# Fitting an antibody to the loops of a minor tail protein

This site on the minor tail protein offers little in the way of bulky hydrophobic side chains. It is mostly loops, rich in serine, threonine and proline, with an exposed leucine, a few acidic residues and a short stretch of strand. An antibody has to cover the scattered nonpolar patches while giving the polar groups partners in place of the water they lose.

Target sequence: MAFSPAAMIVGANAIRSTFVKMKLHSDDPGNGGAANATTAGVQTFTWGAATNDGDFDLNSPVNFSGGTPLGPVTHCSLWNADETVWGGNFILTGDQTFNSAGEYVVTALPQNGSAT

Starting antibody Fv: VH: EVQLVESGGGLVQPGGSLRLSCAASGFTFSEYEMNWVRQAPGKGLEWVGEIDTEPFSYTTHYAESVKGRFTISRDDSKNSLYLQMNSLKTEDTAVYYCARTPKIIKKGGESTQTDMPWGQGTTVTVSS VL: DIVMTQTPLSLSVTPGQPASISCKSSQSLVTKDGYTVLNWVLQKPGQSPQRLIYEVSKRDSGVPDRFSGSGSGTDFTLKISRVEAEDVGVYYCMQLLDGYTFGQGTKLEIK

Computed backbone of the complex, before any changes:
């Protein structure tokens, strides 16, 4: 037997309420999420509502500035509000490069509640 | 192979208008910022302006010498970059190049840059 | 705007002899992440510009090792250890930190 879709949404909501800070990295952040951080400022964001069996994605695009013009950005890391709890590392599926003004937009970070 | 091909150059009188095109192939055009660069006869290279990608709402920036007269646009579905030139002056006489902004790539801890391709240019002559 | 200043503006070199081109920027080209966004471009006679060197010292594919770049912050140098006839053209330094700007160009000729 497995958790119901409603129970999976409860789990997803714990993640959604906890991991609300995003940092950008020029390469794999590694275990603990600290390696290869860019100079782009950490951004506070919100998650959209969990649906189905705990599926959720960004509430809106997350905009970053202060990165290296034209520079690499391959991963993001997620953190709690105080930046004391590492929530994981994710490969960015977009352009993977800051623009010429040192800006980047994370448009989506979909999370699948049942499987990936 | 990456290719950029400019077209639309010609002879035009001062005060006139002209539209240049740049056809791109061999790369994912929609992911790259694009530039126009010009070269007056016997002179050096001069940046004209740039256009960003869709996530940045195709924001444009221009050299002061062309602000308010030139407009850069792109059509990602056609892999095409455009330069609309209005109120042309004799000092706008040049070969106009389109150029792709390079990206810094990091693999295995080492950084490199993507290619910085240029087109062959199209000639604009502004004279009475 | 970041102003790029090249010296000399013209250089006449006997084949087999070295050549050196200086480029100075009005402000540091080093990003906060430690990248230096300075490239060198060559425009051969009758051709479009082509990049030679990126990030100060890194050669593009197919560029001979007689070309070397060096420098830091605001002062940069392109060197050709032994000039060959195919090296003729105009050399530009360019910065990519804040828009694009080019040096005035250095015309290299064989004498």
């Amino acid at each position: 037997m497995a958790f119901s879709p409603a129970a999976m949404i409860v789990g997803a909501n714990a993640i959604r309420s906890t991991f609300v800070k995003m940092k950008l990295h020029s390469d794999d952040p590694g275990n603990g999420g600290a390696a290869n951080a860019t100079t782009a400022g950490v951004q506070t964001f919100t998650w959209g509502a969990a649906t189905n069996d705990g599926d959720f994605d960004l509430n809106s695009p997350v905009n970053f500035s202060g990165g290296t013009p034209l520079g690499p950005v391959t991963h993001c890391s997620l953190w709690n509000a105080d930046e004391t709890v590492w929530g994981g590392n994710f490969i960015l599926t977009g352009d993977q490069t800051f623009n010429s003004a040192g800006e980047y937009v994370v448009t989506a970070l979909p999370q699948n509640g049942s499987a990936t | 192979e990456v290719q950029l091909v400019e077209s639309g150059g010609g002879l035009v009188q001062p005060g006139g208008s002209l539209r240049l095109s740049c056809a791109a192939s061999g790369f994912t055009f929609s992911e790259y910022e694009m530039n126009w660069v010009r070269q007056a006869p016997g002179k050096g290279l001069e940046w004209v302006g740039e256009i960003d990608t869709e996530p940045f709402s195709y924001t444009t920036h221009y050299a002061e010498s062309v602000k308010g007269r030139f407009t850069i646009s792109r059509d990602d579905s056609k892999n095409s970059l455009y330069l609309q030139m209005n109120s042309l002056k004799t000092e706008d006489t040049a070969v106009y190049y389109c150029a792709r902004t390079p990206k810094i790539i990091k693999k295995g801890g080492e950084s490199t840059q993507t290619d910085m391709p240029w087109g062959q240019g199209t000639t604009v002559t502004v004279s009475s | 705007d970041i102003v790029m200043t090249q010296t000399p503006l013209s250089l006449s070199v006997t084949p087999g002899q070295p050549a050196s081109i200086s480029c100075k920027s009005s402000q540091s080209l080093v990003t906060k992440d430690g990248y230096t966004v300075l490239n060198w471009v060559l425009q051969k006679p009758g051709q479009s510009p082509q990049r030679l060197i990126y990030e100060v010292s890194k050669r593009d594919s197919g560029v001979p090792d007689r070309f070397s770049g060096s420098g830091s912050g605001t002062d940069f140098t392109l060197k050709i250890s032994r000039v060959e006839a195919e090296d003729v053209g105009v050399y530009y330094c360019m910065q990519l930190l804040d828009g694009y700007t080019f040096g005035q160009g250095t015309k290299l000729e064989i004498k």

Residues are numbered sequentially along each chain, not by an antibody scheme. Every structure and effect here comes from computational prediction, with nothing measured in a lab. Each mutant is made from the running best and compared with it, beginning with the starting design.

## Heavy-chain K106->L

Predicted binding is about unchanged with heavy-chain K106->L. In CDR-H3, the lysine hydrogen-bonds to target S26 and lies against S26, D27 and P72. Leucine keeps the packing but cannot make the hydrogen bond, and light-chain D33 also loses a bond to target T39. Those bonds appear dispensable here. The starting design remains the running best.

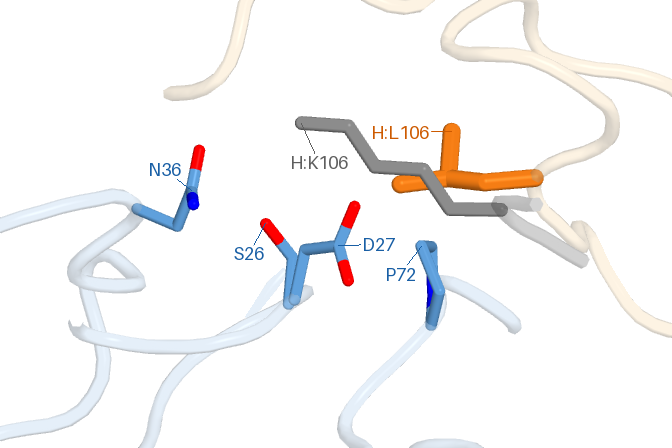
Heavy-chain K106->L near target S26, D27 and P72, with the old side chain in gray, the new one in orange and target residues in blue. Throughout, dashed lines are the polar contacts of just the one model drawn; the text counts only contacts that most of the models share.

## Light-chain D33->G

Light-chain D33->G has a roughly neutral predicted effect and is not kept. This CDR-L1 aspartate touches and hydrogen-bonds to target T39 and T68, whereas glycine offers only a backbone bond to T68. Elsewhere, heavy-chain E31 gains contact with target D95, and heavy-chain E50 loses its bond to target S100. The aspartate's bonds may do little more than repay the cost of shedding water.

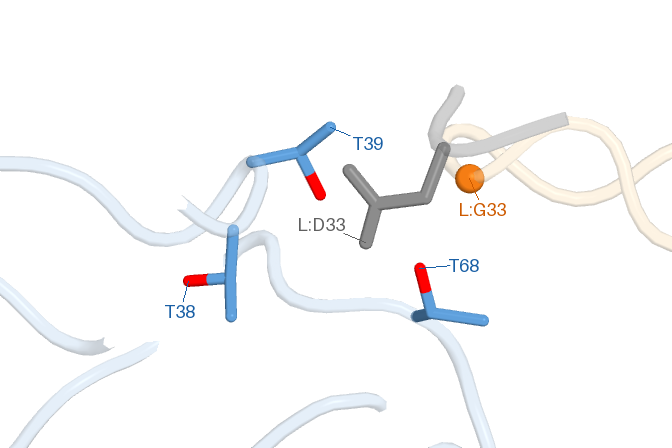
Light-chain D33->G beside target T38, T39 and T68.

## Heavy-chain K106->H

Heavy-chain K106->H is expected to hurt. The mutant cannot be placed reliably on the target, so there are no new contacts to compare with lysine's at target S26, D27 and P72. A rigid ring may fit less easily than an aliphatic chain, but that is a guess.

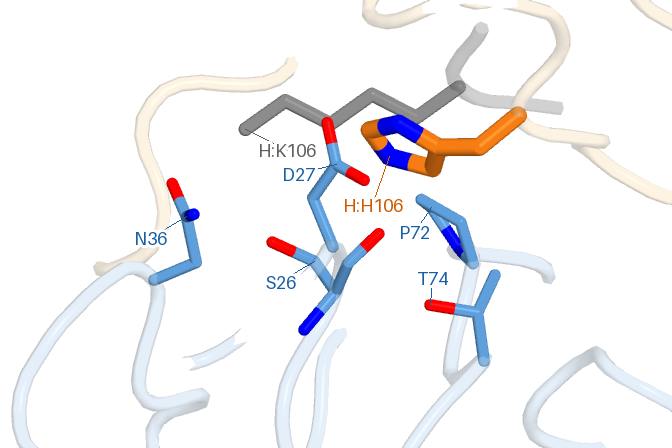
Heavy-chain K106->H with target S26, D27, P72 and T74.

## Heavy-chain I104->Q

Predicted affinity falls with heavy-chain I104->Q. The CDR-H3 isoleucine covers target L70, G71 and P72, and its backbone hydrogen-bonds to the backbone of L70. The mutant's binding geometry is too uncertain to interpret, though a polar amide is plausibly a poor match for this nonpolar stretch.

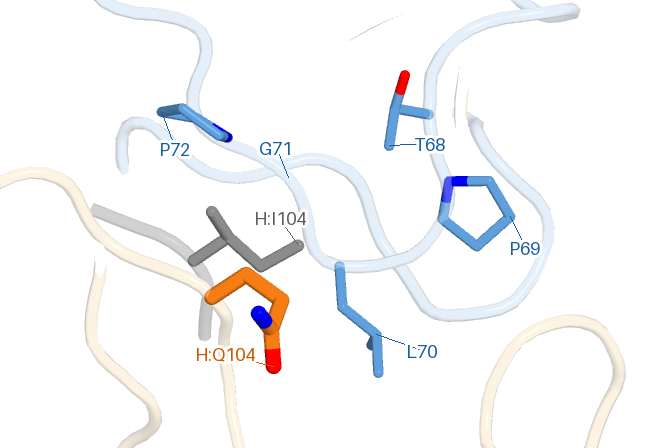
Heavy-chain I104->Q at the target loop from T68 to P72.

## Heavy-chain K106->R

Heavy-chain K106->R leaves predicted affinity about where it was, so lysine stays. Arginine preserves the hydrogen bond to target S26 and the contact with P72, but no longer rests against S26 and D27. Light-chain D33 again loses a bond to target T39. A long, flexible cation seems an adequate substitute, with no evident advantage.

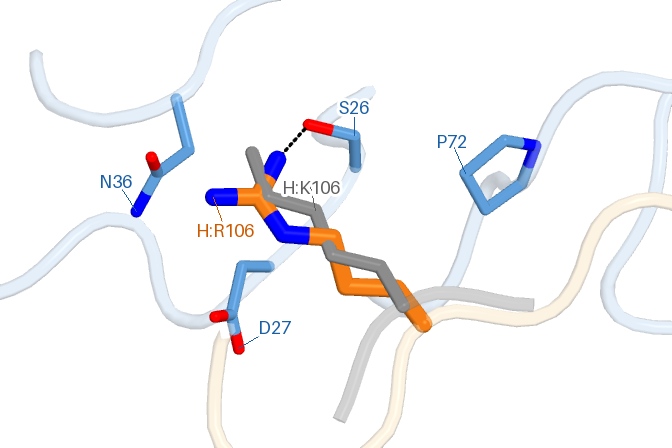
Heavy-chain K106->R near target S26, D27 and P72.

## Light-chain Y35->F

Light-chain Y35->F is expected to make little difference and is not carried forward. Both rings sit against target T68 and P72 from CDR-L1. Phenylalanine is tyrosine without the hydroxyl, so the comparison suggests that this group adds little.

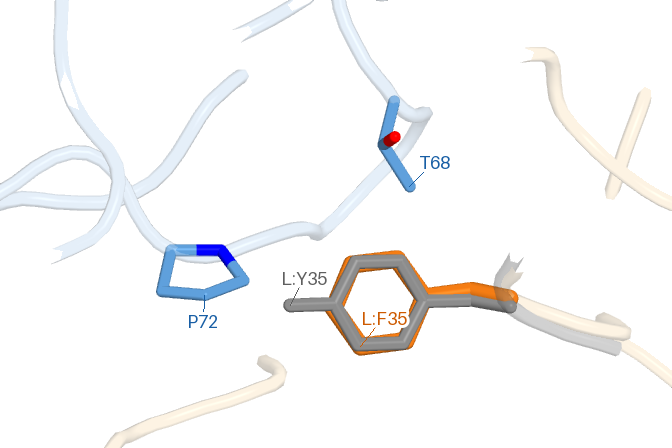
Light-chain Y35->F next to target T68 and P72.

## Heavy-chain P55->T

Heavy-chain P55->T is predicted to improve binding. The CDR-H2 proline only grazes target V105, a strand residue, while threonine settles against it. Threonine's methyl group suits a valine neighbor, and removing proline's backbone constraint may also let the loop sit closer. This mutant becomes the running best.

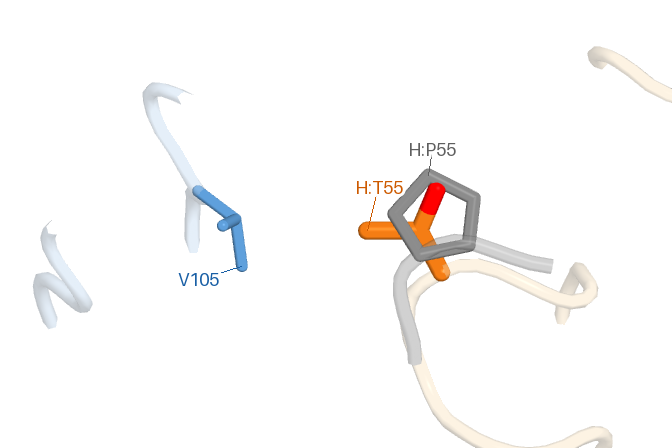
Heavy-chain P55->T beside target V105.

## Heavy-chain K106->L, with T55 in place

On this background, the predicted effect of heavy-chain K106->L is negative. The lysine now lacks its hydrogen bond to target S26 but still touches S26, D27 and P72. Leucine reaches only P72, and light-chain D33 loses its bond to the backbone of target T39.

The same change was neutral when leucine kept the wider packing, so the smaller footprint may contribute. A result on one background need not transfer to another.

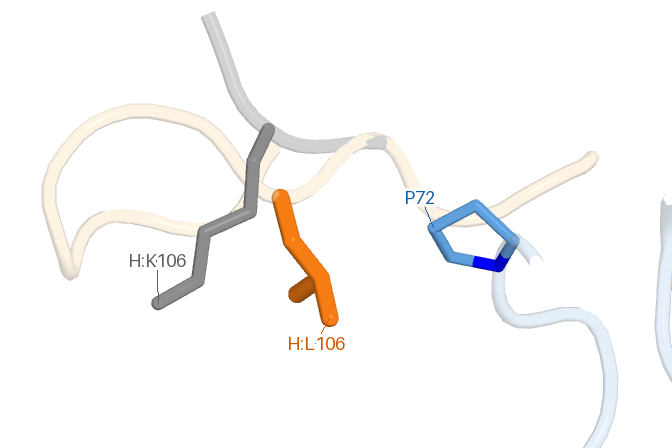
Heavy-chain K106->L at target P72, with the previous binder superimposed on the new pose.

## Light-chain V37->L

Predicted affinity rises with light-chain V37->L. The CDR-L1 valine has no consistent contact with the target, and the longer leucine just brushes target P69. Light-chain D33 meanwhile loses its bond to the backbone of target T39. So faint a contact hardly explains the gain, and leucine may instead help by supporting the surrounding antibody loops. The running best now carries heavy-chain P55->T + light-chain V37->L.

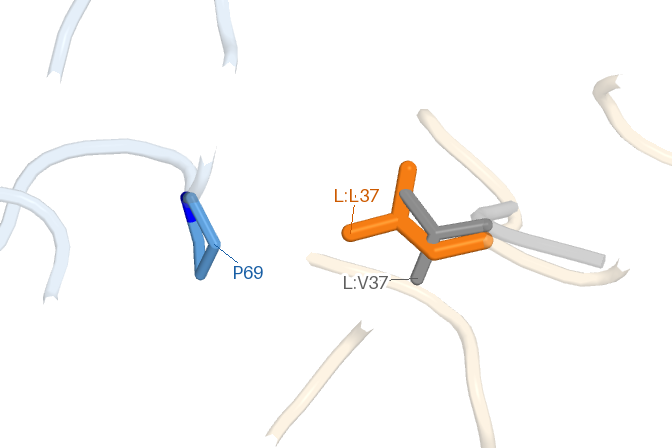
Light-chain V37->L near target P69.

## Heavy-chain E33->H

Heavy-chain E33->H is expected to hurt badly. The CDR-H1 glutamate lies against target N99 and S100, hydrogen-bonding to both the side chain and backbone of S100. Histidine retains only the N99 contact, probably because its ring cannot reproduce the geometry of a carboxylate.

The disturbance spreads. Heavy-chain K103 loses its salt bridge to target D95, heavy-chain T101 leaves target L70, and light-chain Y35 leaves target P72. A new bond from heavy-chain T53 to target D95 and firmer contact between light-chain L37 and target P69 apparently do not compensate.

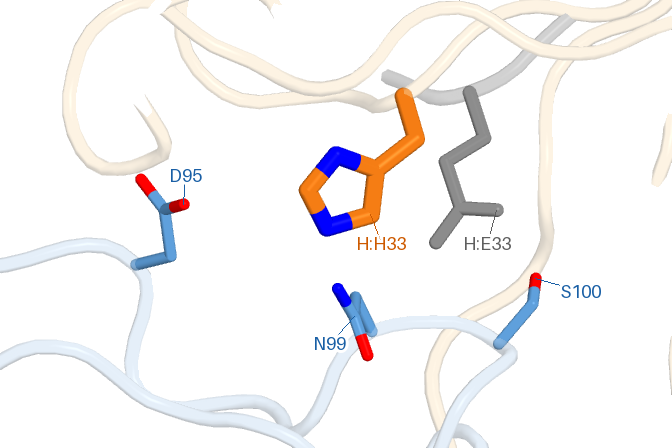
Heavy-chain E33->H with target D95, N99 and S100.

## Light-chain L96->S

Predicted binding is reduced by light-chain L96->S. The CDR-L3 leucine meets target L70, while the small, polar serine makes no lasting contact. Light-chain Y35 also loses target P72, although heavy-chain K106 regains target S26. The likely cost is the loss of hydrophobic cover for the target's leucine.

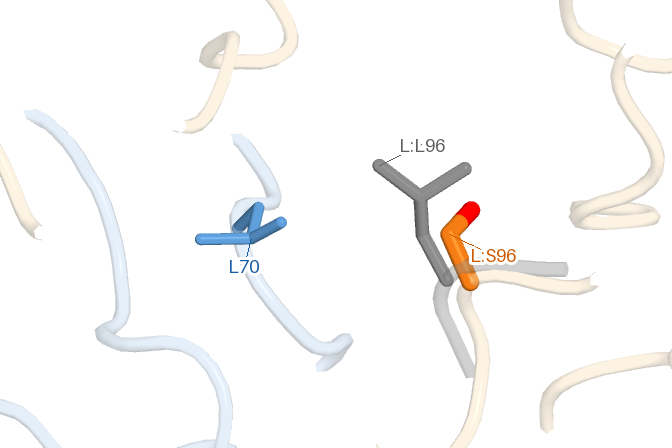
Light-chain L96->S beside target L70.

## Heavy-chain K103->R

Heavy-chain K103->R is predicted to impair binding. In CDR-H3, either residue forms a salt bridge with target D95 and touches T97. Arginine even adds packing against D95, and heavy-chain K106 picks up target S26. These contacts do not explain the decline, but keeping the charge is evidently not enough.

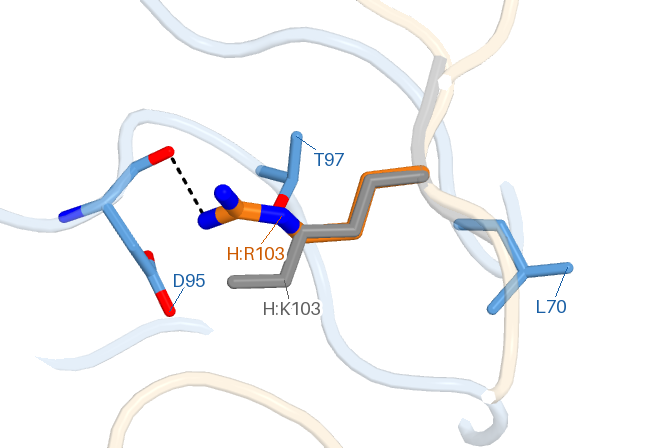
Heavy-chain K103->R with target L70, D95 and T97.

## Light-chain L96->I

With light-chain L96->I, predicted binding is essentially unchanged. Isoleucine contacts target L70 as leucine does. Set beside the serine mutant, this suggests that the position needs nonpolar bulk but allows some freedom in branching. The running best keeps leucine.

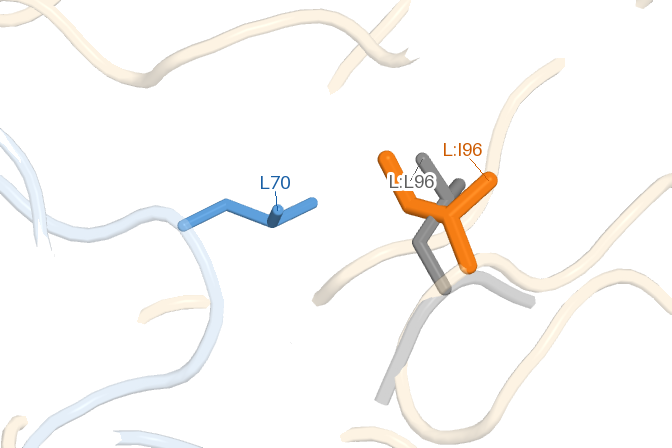
Light-chain L96->I beside target L70.

## Heavy-chain I104->P

Predicted affinity falls sharply with heavy-chain I104->P. The backbone hydrogen bond to target L70 disappears, as does the packing against L70 and G71, leaving proline against P72 and T97. Proline has no backbone NH and restricts the loop's shape, either of which could break that pairing.

Heavy-chain K106 and light-chain Y35 both lose target P72. In exchange, heavy-chain K106 forms a salt bridge with target D27 and light-chain L37 presses on target P69, a pattern that suggests a shifted interface.

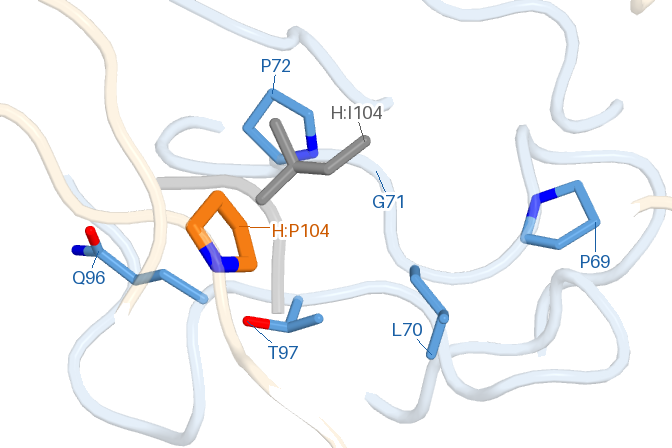
Heavy-chain I104->P with target L70, G71, P72 and T97.

## Light-chain T31->N

The predicted effect of light-chain T31->N is strongly negative. Both residues touch target T68 from CDR-L1, so the contacts leave the drop unexplained. Threonine's branched shape may matter for the local fit or the loop's conformation.

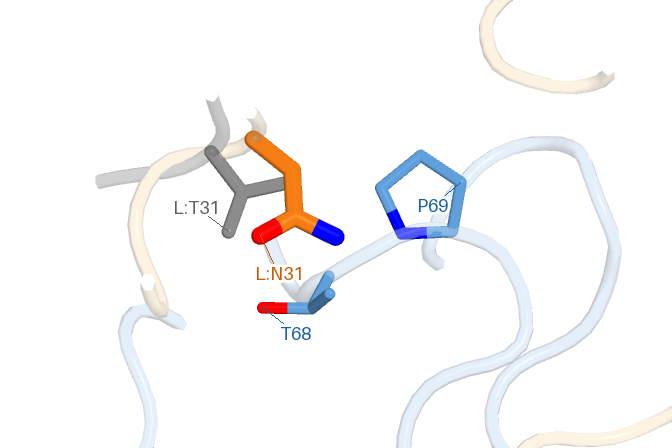
Light-chain T31->N near target T68 and P69.

## Heavy-chain P55->T + light-chain V37->L

The overall best design carries these two changes. Its predicted binding is greatly improved over the start, and its modelled interface is moderately confident.

Final sequences: VH: EVQLVESGGGLVQPGGSLRLSCAASGFTFSEYEMNWVRQAPGKGLEWVGEIDTETFSYTTHYAESVKGRFTISRDDSKNSLYLQMNSLKTEDTAVYYCARTPKIIKKGGESTQTDMPWGQGTTVTVSS VL: DIVMTQTPLSLSVTPGQPASISCKSSQSLVTKDGYTLLNWVLQKPGQSPQRLIYEVSKRDSGVPDRFSGSGSGTDFTLKISRVEAEDVGVYYCMQLLDGYTFGQGTKLEIK

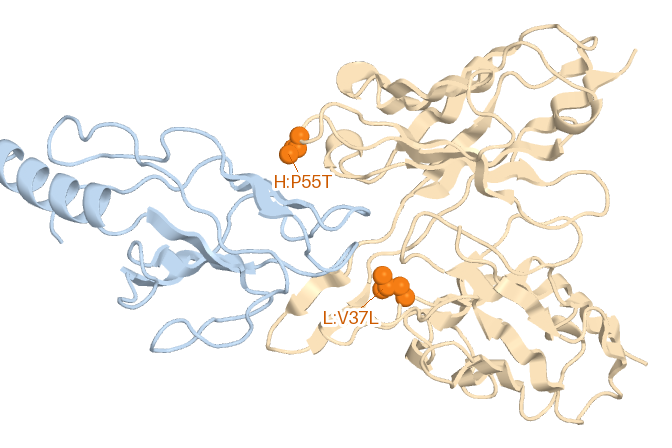
The whole final complex, with the target in pale blue, the antibody in pale orange, and heavy-chain T55 and light-chain L37 as orange spheres.

## What this target wants from a binder

The predictions favor nonpolar cover for the target loop from L70 to P72. That means isoleucine at heavy-chain 104, with its backbone hydrogen bond intact, and leucine or isoleucine at light-chain 96. Either tyrosine or phenylalanine serves at light-chain 35. On the polar side, they favor heavy-chain E33 bonding to target S100, and lysine over arginine at heavy-chain 103 opposite target D95.

Threonine is preferred to proline at heavy-chain 55, against target V105. Its neighbor, heavy-chain F56, spans that strand but is never varied. The predictions also favor light-chain L37 and T31, for less visible reasons. Light-chain D33 looks replaceable in the starting design, while tolerance at heavy-chain 106 depends on the residue and the background.

The changes expected to cost most are proline at heavy-chain 104, histidine at heavy-chain 33 and asparagine at light-chain 31. The predictions also argue against trading the hydrophobic side chains around target L70 for polar ones.